Student: The target is a YkgJ family cysteine cluster protein from Desulfobacterales.

Target sequence: MKPKQTNQITECSRCGTCCLKGGPALHEADRQIIDNGILPLTSLYTIRKGELARDHINGGLVQLPAEILKIKSLKKSTTCMYFNEMDKQCSIYDHRPIECRTLECWNTRAIESMYSRNRLTRKMLLKKVGWLIELVETHESECGLDKIQHLVNDREAGDPGASIDLMQLINYDLHFRNLVMEKGKIALEMLDFLFGRPLSVIISTQFGVKIDKKKPDSF

Starting minibinder: MSDTEEDRRERVERYLDDPEDAEIMRTYLENPAALSAEHEEIQRRKDAGEITHEETRRQMKEARDRRVR

Structure prediction before any mutation:
């Protein structure tokens, strides 16, 4: 007969260990936290289809087969923006996303079984204002990750025009973002939700193409 | 006569240039709870093909105006 273990953890101790590793990804069940105003869209960022992300099930990095919406981290930190390290309090604990409620740091079976299913998308959140879907689709069409991959491959093969075309994509992305902020009076923080990371960041970090900040028409 | 990516880009630019459409975008993005059951029904009708895109814009604007605070 096995003795009862007094060290078996069966509930969240609010230690904050998982919150230090970043904010959760959102699932369809989390829609209501957004709809009722607890979680503003400015707290979210999009990881777009085709971006590299850690595969928590199989390990390593994979290109995402579909977008993920995540809660932002604090600036220059991996800590979830809603976790206060000083008092170990999550300011939205009673309304925390399903990944946070499902995570059992002592037993990861439940989170592993649901992690990739029923993800919340920008289109699900924007369908009430249909032209916002068109806005996102326009950016996705012009700034697609597959287009970047193609140009990076051409650059590696020695195509002299590929670097110019990559810079044109970066400039289009910047222009589109500025247009939305200027004409829509949209806060900078909303762009992370609408359009994900700037193309310059994706190109430099995921594809390893160095960008010369002092020469806007070159790398 | 299909809807091209250029047609969509031009529509989006027109929406951004229209102060009423831009305000609807900002209002919703800043407060998703602000949309009413009326807005949801208007969108359902558009998705079902019962009203045109332009009629949808007009009805959304009128619904928002009725909810003025």
């Amino acid at each position: 007969m096995k003795p009862k273990q007094t060290n078996q953890i069966t509930e969240c101790s609010r230690c904050g260990t998982c919150c230090l590793k970043g904010g959760p990804a959102l699932h369809e069940a989390d829609r209501q936290i957004i709809d009722n105003g607890i979680l503003p869209l400015t707290s979210l960022y999009t990881i777009r289809k085709g971006e590299l992300a850690r595969d928590h099930i199989n390990g390593g990095l994979v290109q995402l087969p579909a977008e993920i919406l995540k809660i932002k981290s604090l600036k220059k930190s991996t800590t979830c923006m809603y976790f206060n390290e000083m008092d170990k309090q999550c300011s939205i604990y009673d309304h925390r996303p399903i990944e946070c409620r499902t995570l059992e740091c002592w037993n990861t079976r439940a989170i592993e079984s649901m992690y990739s299913r029923n993800r919340l998308t920008r289109k699900m959140l924007l369908k009430k204002v249909g032209w916002l879907i068109e806005l996102v689709e326009t950016h996705e069409s012009e700034c697609g990750l597959d287009k970047i991959q193609h140009l990076v491959n051409d650059r590696e093969a020695g195509d002299p025009g590929a670097s110019i075309d990559l810079m044109q994509l970066i400039n289009y992305d910047l222009h589109f973002r500025n247009l939305v902020m200027e004409k829509g009076k949209i806060a900078l923080e909303m762009l992370d939700f609408l359009f994900g990371r700037p193309l310059s960041v994706i190109i430099s970090t995921q594809f390893g193409v160095k960008i010369d900040k002092k020469k806007p028409d070159s790398f | 006569m299909s809807d091209t990516e250029e047609d969509r880009r031009e529509r989006v630019e027109r929406y951004l240039d229209d102060p009423e459409d831009a305000e609807i975008m900002r209002t919703y993005l800043e407060n998703p709870a602000a949309l009413s059951a009326e807005h949801e029904e208007i969108q359902r009708r558009k998705d079902a093909g019962e009203i045109t895109h332009e009629e949808t814009r007009r009805q959304m604007k009128e619904a928002r105006d009725r909810r003025v605070r």

All structures and binding effects here are computed, and none has been tested experimentally.

The first variant carries Y15L and Y28F. In the binder's first helix, Y15 rests on target W131. In its second, Y28 touches target L126, K128 and V129 and hydrogen-bonds to the L125 backbone. True or false: predicted binding weakens.

Tutor: False; it is predicted to bind about as well. L15 still meets W131, while F28 gives up the hydrogen bond and K128 but reaches L132. Nonpolar contact may compensate for the lost hydroxyl. The starting design remains the current lead.

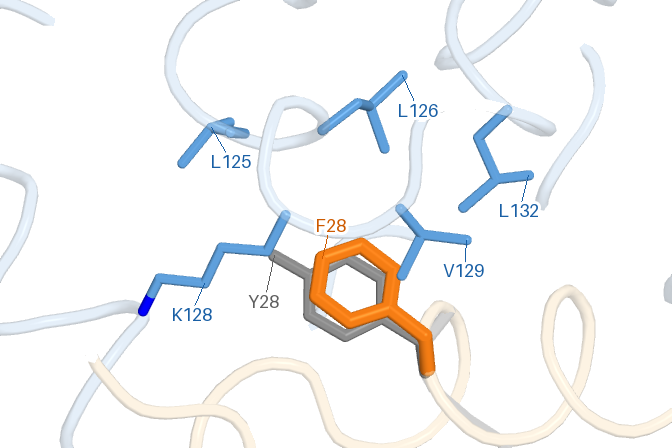
Y28F near target L125, L126, K128, V129 and L132, with the old side chain gray, the new one orange and the target blue. Each close-up shows one of several predicted models, with close polar atoms joined by dashes; the text follows the consensus of the predictions, so the two can differ.

Student: Real talk, are R9K, R11A and R26L bad news? Binder R9 and R11 form salt bridges with target E142 and E134, respectively, and R26 lies against K185 and I186.

Tutor: Yes, predicted binding suffers badly, and no reliable complex emerges. Alanine cannot pair with E134, and lysine has less reach than arginine, so weaker charge pairing may contribute.

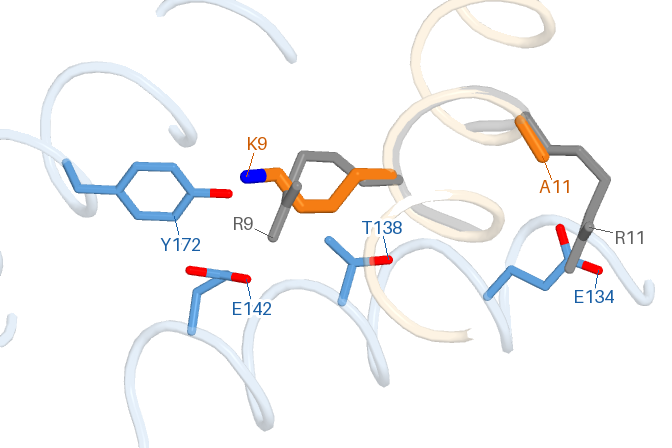
R9K and R11A with target E134, T138, E142 and Y172.

Student: R11D changes that same partner of target E134, and Y28I replaces the binder's ring beside L126 and V129. Does this variant retain less predicted affinity than the current lead?

Tutor: Yes, far less, with no trustworthy placement. Aspartate probably repels E134, and branched isoleucine may fit poorly where a flat ring sits.

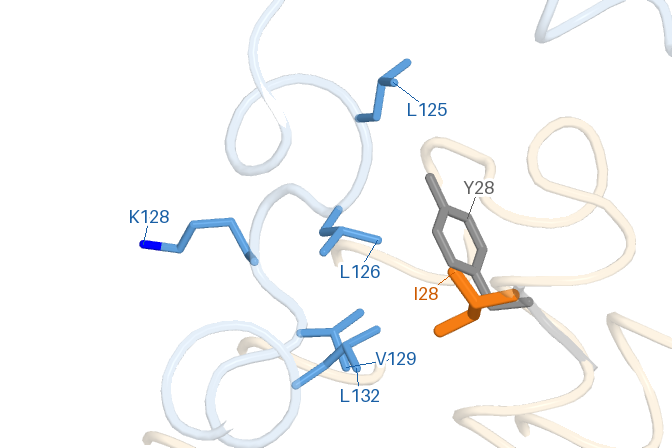
Y28I with target L125, L126, K128, V129 and L132.

Student: Binder E5 hydrogen-bonds to target S141 near the like-charged E142, and L16 nestles among W131, L179, V180 and K183. True or false: with E5A and L16E, modeled binding falls below the current lead's.

Tutor: True, far below, and the binding position becomes uncertain. Burying a charge in a greasy patch likely outweighs any relief from repulsion at position 5.

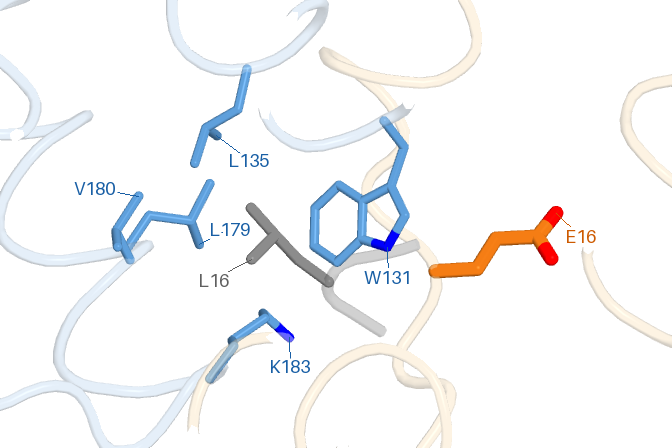
L16E overlaid on the earlier pose, with target W131, L135, L179, V180 and K183.

Student: Are L16K and L29E bad news? Besides L16's patch, they involve binder L29, which sits in the second helix against target L132, I186, M190 and L194.

Tutor: Yes, expected binding drops sharply, leaving no dependable model of the complex. Both leucines face largely nonpolar surfaces, which probably cannot repay a charged group for shedding its water.

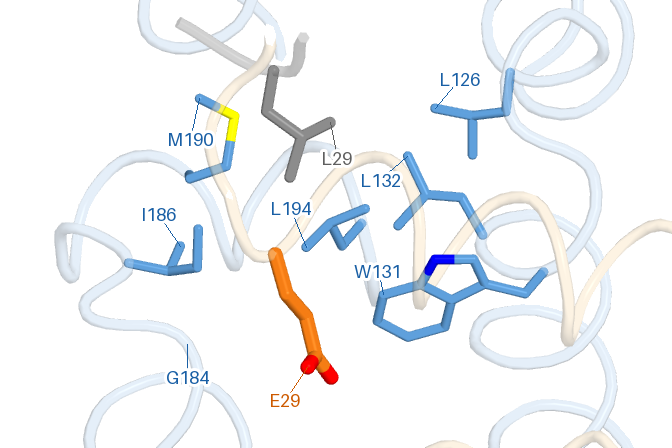
L29E overlaid on the earlier pose, with target L132, I186, M190 and L194.

Student: Does a variant with V12H and L29K retain less predicted affinity? Binder V12 touches target E134 and L135, and L29 occupies the hydrophobic cluster around I186.

Tutor: Yes, much less, and it finds no convincing fit. Histidine is bulkier and more polar than valine, and lysine seems no better suited to that cluster than glutamate.

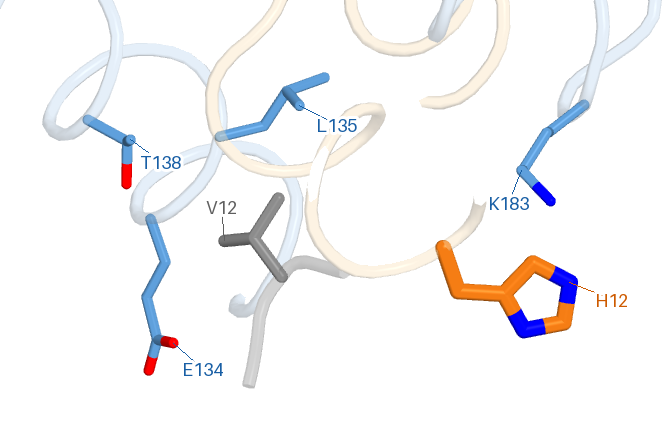
V12H overlaid on the earlier pose, with target E134, L135, T138 and K183.

Student: Binder V12 leans on target L135, while M25, in the second helix, contacts W131, L132, G184 and I186. True or false: V12A with M25Q lowers predicted binding.

Tutor: True, by a wide margin, and the new contacts are uncertain. Alanine may leave a gap, while glutamine offers roughly methionine's length without its hydrophobic character.

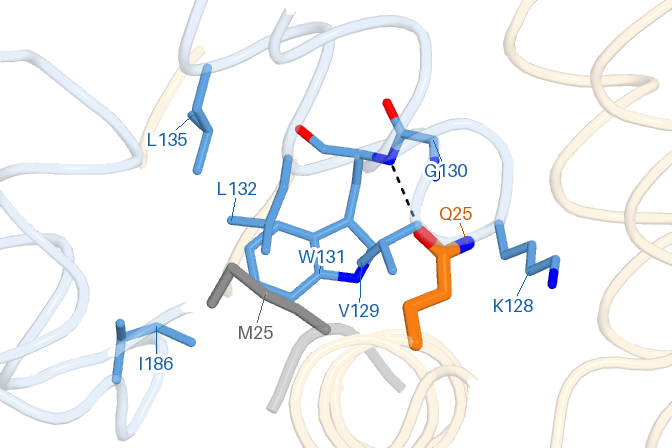
M25Q with target W131, L132, L135 and I186.

Student: Real talk, is R11D with L16F bad news? These replace the binder's salt bridge to target E134 and its leucine against L179 and V180.

Tutor: Yes, computed binding suffers heavily, with no settled arrangement. The ring could crowd the patch, but R11D also appears in an earlier large loss, so phenylalanine may not be responsible.

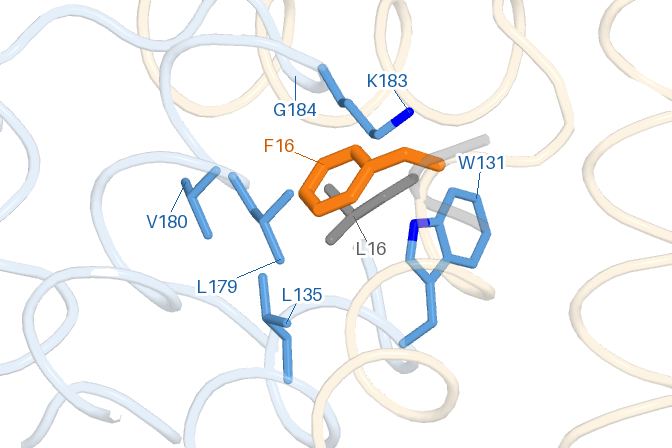
L16F with target W131, L135, L179, V180 and K183.

Student: Binder A22 only grazes target W131, K183 and G184, whereas L29 sits against L132, I186, M190 and L194. Do A22K and L29Y leave less predicted affinity?

Tutor: Yes, far less, and the binder cannot be placed reliably. Lysine brings bulk and positive charge near K183, and tyrosine may be too large or polar for leucine's place.

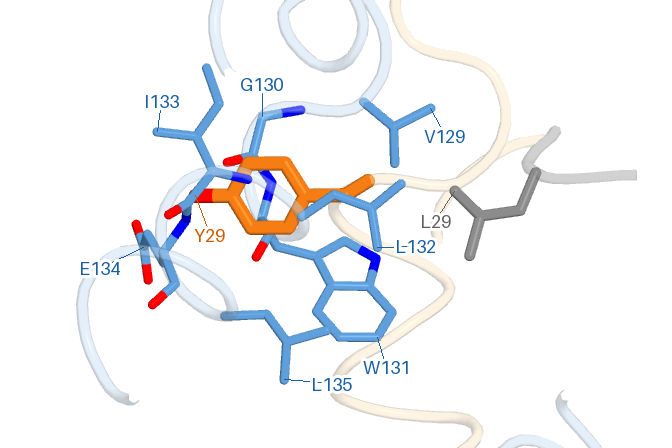
L29Y overlaid on the earlier pose, with target V129, W131, L132 and L135.

Student: Now Y15F, Y28F and K61A. Binder Y15 rests on target W131, Y28 spans L125, L126, K128 and V129, and K61, in the fourth helix, makes no lasting contact. True or false: predicted binding declines.

Tutor: False; it is predicted to bind better, and this becomes the current lead. F15 touches W131 and E134, F28 keeps only V129, and A61 stays off the target. Elsewhere, binder A33 reaches N36 and H53 reaches W131, while D21 loses W131. Less polar rings may suit these surfaces, but Y28F also appears in the neutral variant, and no single mutation can take the credit.

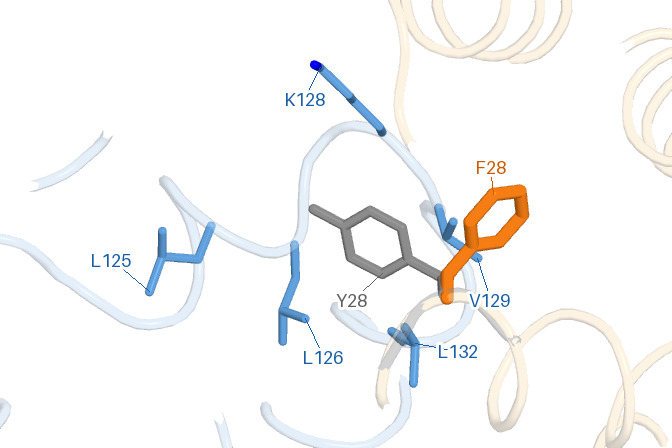
Y28F with target L125, L126, K128, V129 and L132.

Student: Are R8H, M25Q and M60W bad news for this new lead? Binder R8 pairs with target E137 and hydrogen-bonds to T138, M25 touches W131 and L132, and M60, in the fourth helix, meets W131.

Tutor: Yes, predicted binding falls steeply, without a credible complex. Histidine lacks arginine's reach and dependable charge, and the other mutations may disturb the snug fit around W131.

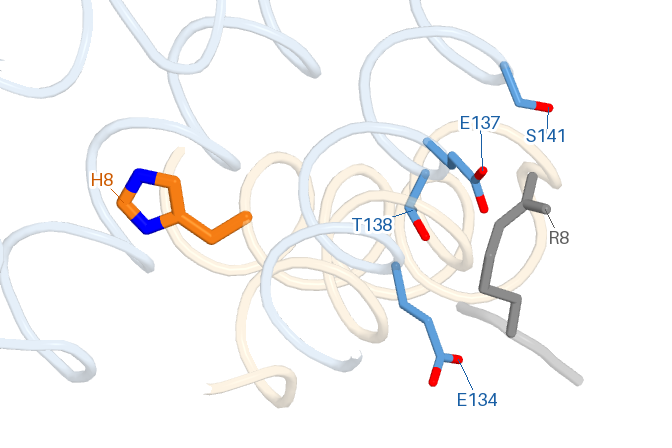
R8H overlaid on the earlier pose, with target E134, E137, T138 and S141.

Student: Binder H39, in the third helix, just brushes target K128, and E50, in a loop, has no stable target contact. Does H39F with E50R retain less predicted affinity?

Tutor: No, it holds more, so both mutations join the current lead. F39 settles against V129, binder S36 gains a hydrogen bond to K128 as L35 leaves it, and D21 regains W131. A nonpolar ring plausibly suits the valine. R50 makes no lasting contact, though an indirect effect remains possible.

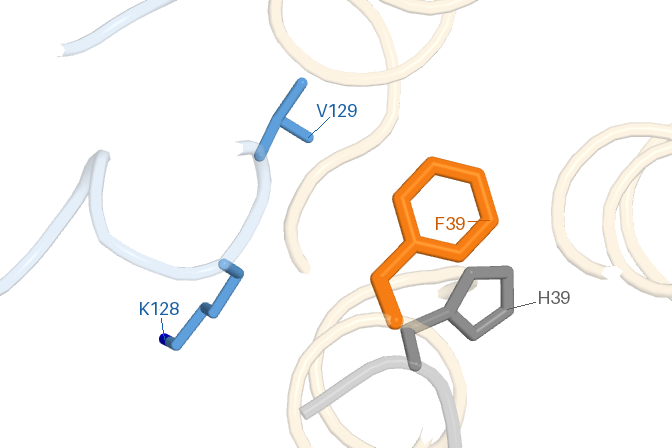
H39F with target K128 and V129.

Student: Binder R8 now hydrogen-bonds to target T138 and S141, L16 touches L135, L179 and V180, and P32, in the third helix, meets L41. True or false: R8L, L16P and P32S reduce predicted binding.

Tutor: True, greatly, and no clear binding mode remains. Leucine cannot make those hydrogen bonds, proline probably distorts the first helix, and serine offers L41 little nonpolar surface.

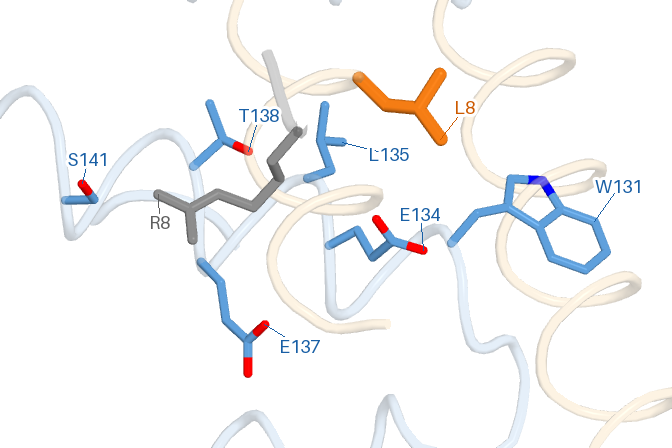
R8L overlaid on the earlier pose, with target E134, E137, T138 and S141.

Student: Real talk, are L16I, D21S and L29F bad news? The binder's leucines face the target's L179 and I186 patches, and D21 touches W131 and makes a backbone hydrogen bond with it.

Tutor: Yes, modeled binding is far poorer, with no assured placement. Both leucine replacements are hydrophobic, which suggests that shape matters too, although D21S could account for the loss.

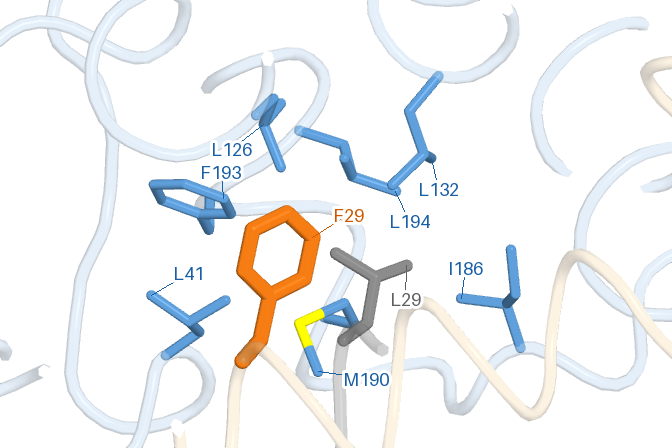
L29F overlaid on the earlier pose, with target L132, I186, M190 and L194.

Student: Binder F15 lies on target W131, P32 on L41 and F39 on V129. Does a variant with F15D, P32L and F39M retain less predicted affinity?

Tutor: Yes, much less, and its contacts cannot be trusted. Aspartate removes nonpolar cover from W131 and puts negative charge near E134. Losing proline may also loosen the start of the third helix.

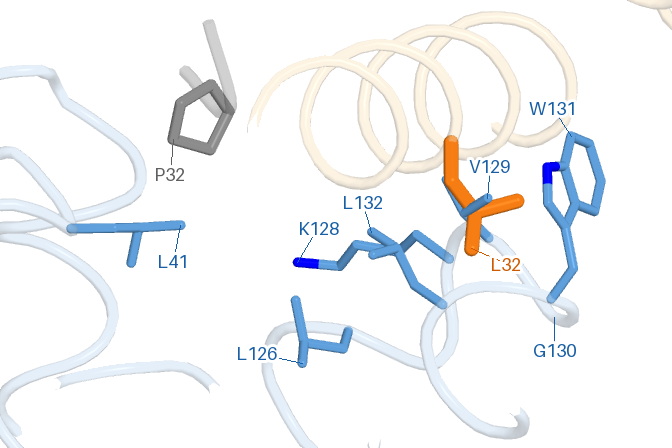
P32L overlaid on the earlier pose, with target L41, L126, K128 and V129.

Student: Binder M25 touches target W131 and L132, and E40, in the third helix, lies along K128. True or false: M25W with E40T weakens predicted binding.

Tutor: True, severely, and the complex is left unresolved. Tryptophan may overfill a space suited to a slender, nonpolar chain, and threonine gives up the negative charge beside K128.

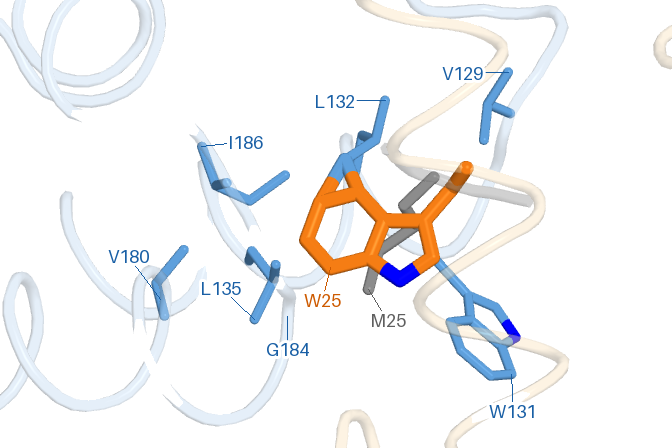
M25W with target W131, L132, L135 and I186.

Student: Are L16S and H53R bad news? Binder L16 covers target L135, L179 and V180, and H53, in the fourth helix, touches W131.

Tutor: Yes, expected binding suffers greatly, with no firm placement. Small, polar serine probably leaves the patch unfilled, and arginine may fit less neatly against W131.

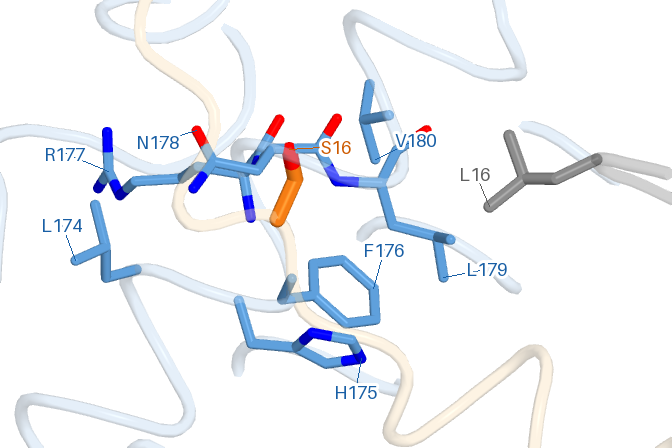
L16S overlaid on the earlier pose, with target F176, L179 and V180.

Student: Which design is best overall, and what does this target want?

Tutor: The best carries Y15F, Y28F, H39F, E50R and K61A. It is predicted to bind far better than the start, with a confidently modeled interface.

Final sequence: MSDTEEDRRERVERFLDDPEDAEIMRTFLENPAALSAEFEEIQRRKDAGRITHEETRRQMAEARDRRVR

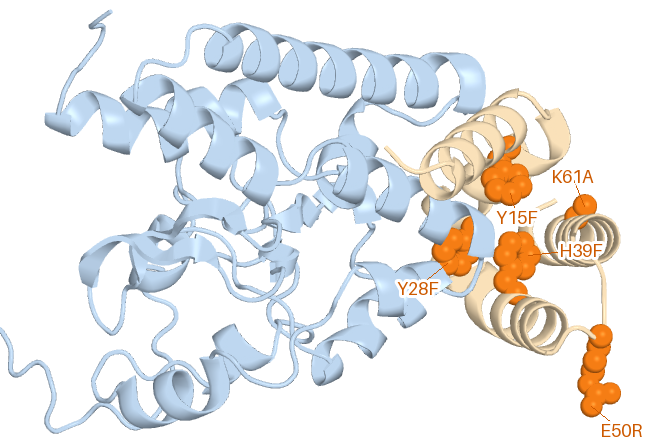
The final complex, with the target pale blue, the binder pale orange and the changed side chains as orange spheres.

Tutor: The predictions favor a close-fitting hydrophobic center. Target W131 is surrounded by binder residues including F15, D21, I24, M25, H53 and M60. Binder V12 and L16 cover the target's L135, F176, L179 and V180 surface, L29 fills the L132, I186, M190 and L194 cluster, and P32 meets L41. Phenylalanine suits positions 15, 28 and 39, the latter two flanking target V129.

Around that center, they favor complementary polar groups: binder R9 and R11 opposite target E142 and E134, D17 opposite K183, R8 hydrogen-bonding to T138 and S141, and S36 and E40 beside K128.

They argue against burying charge, placing acids near target E134, putting proline within the first helix, or changing the size, shape or polarity of binder V12, L16, M25 and L29. Every variant combines mutations, so these preferences are inferences from recurring patterns.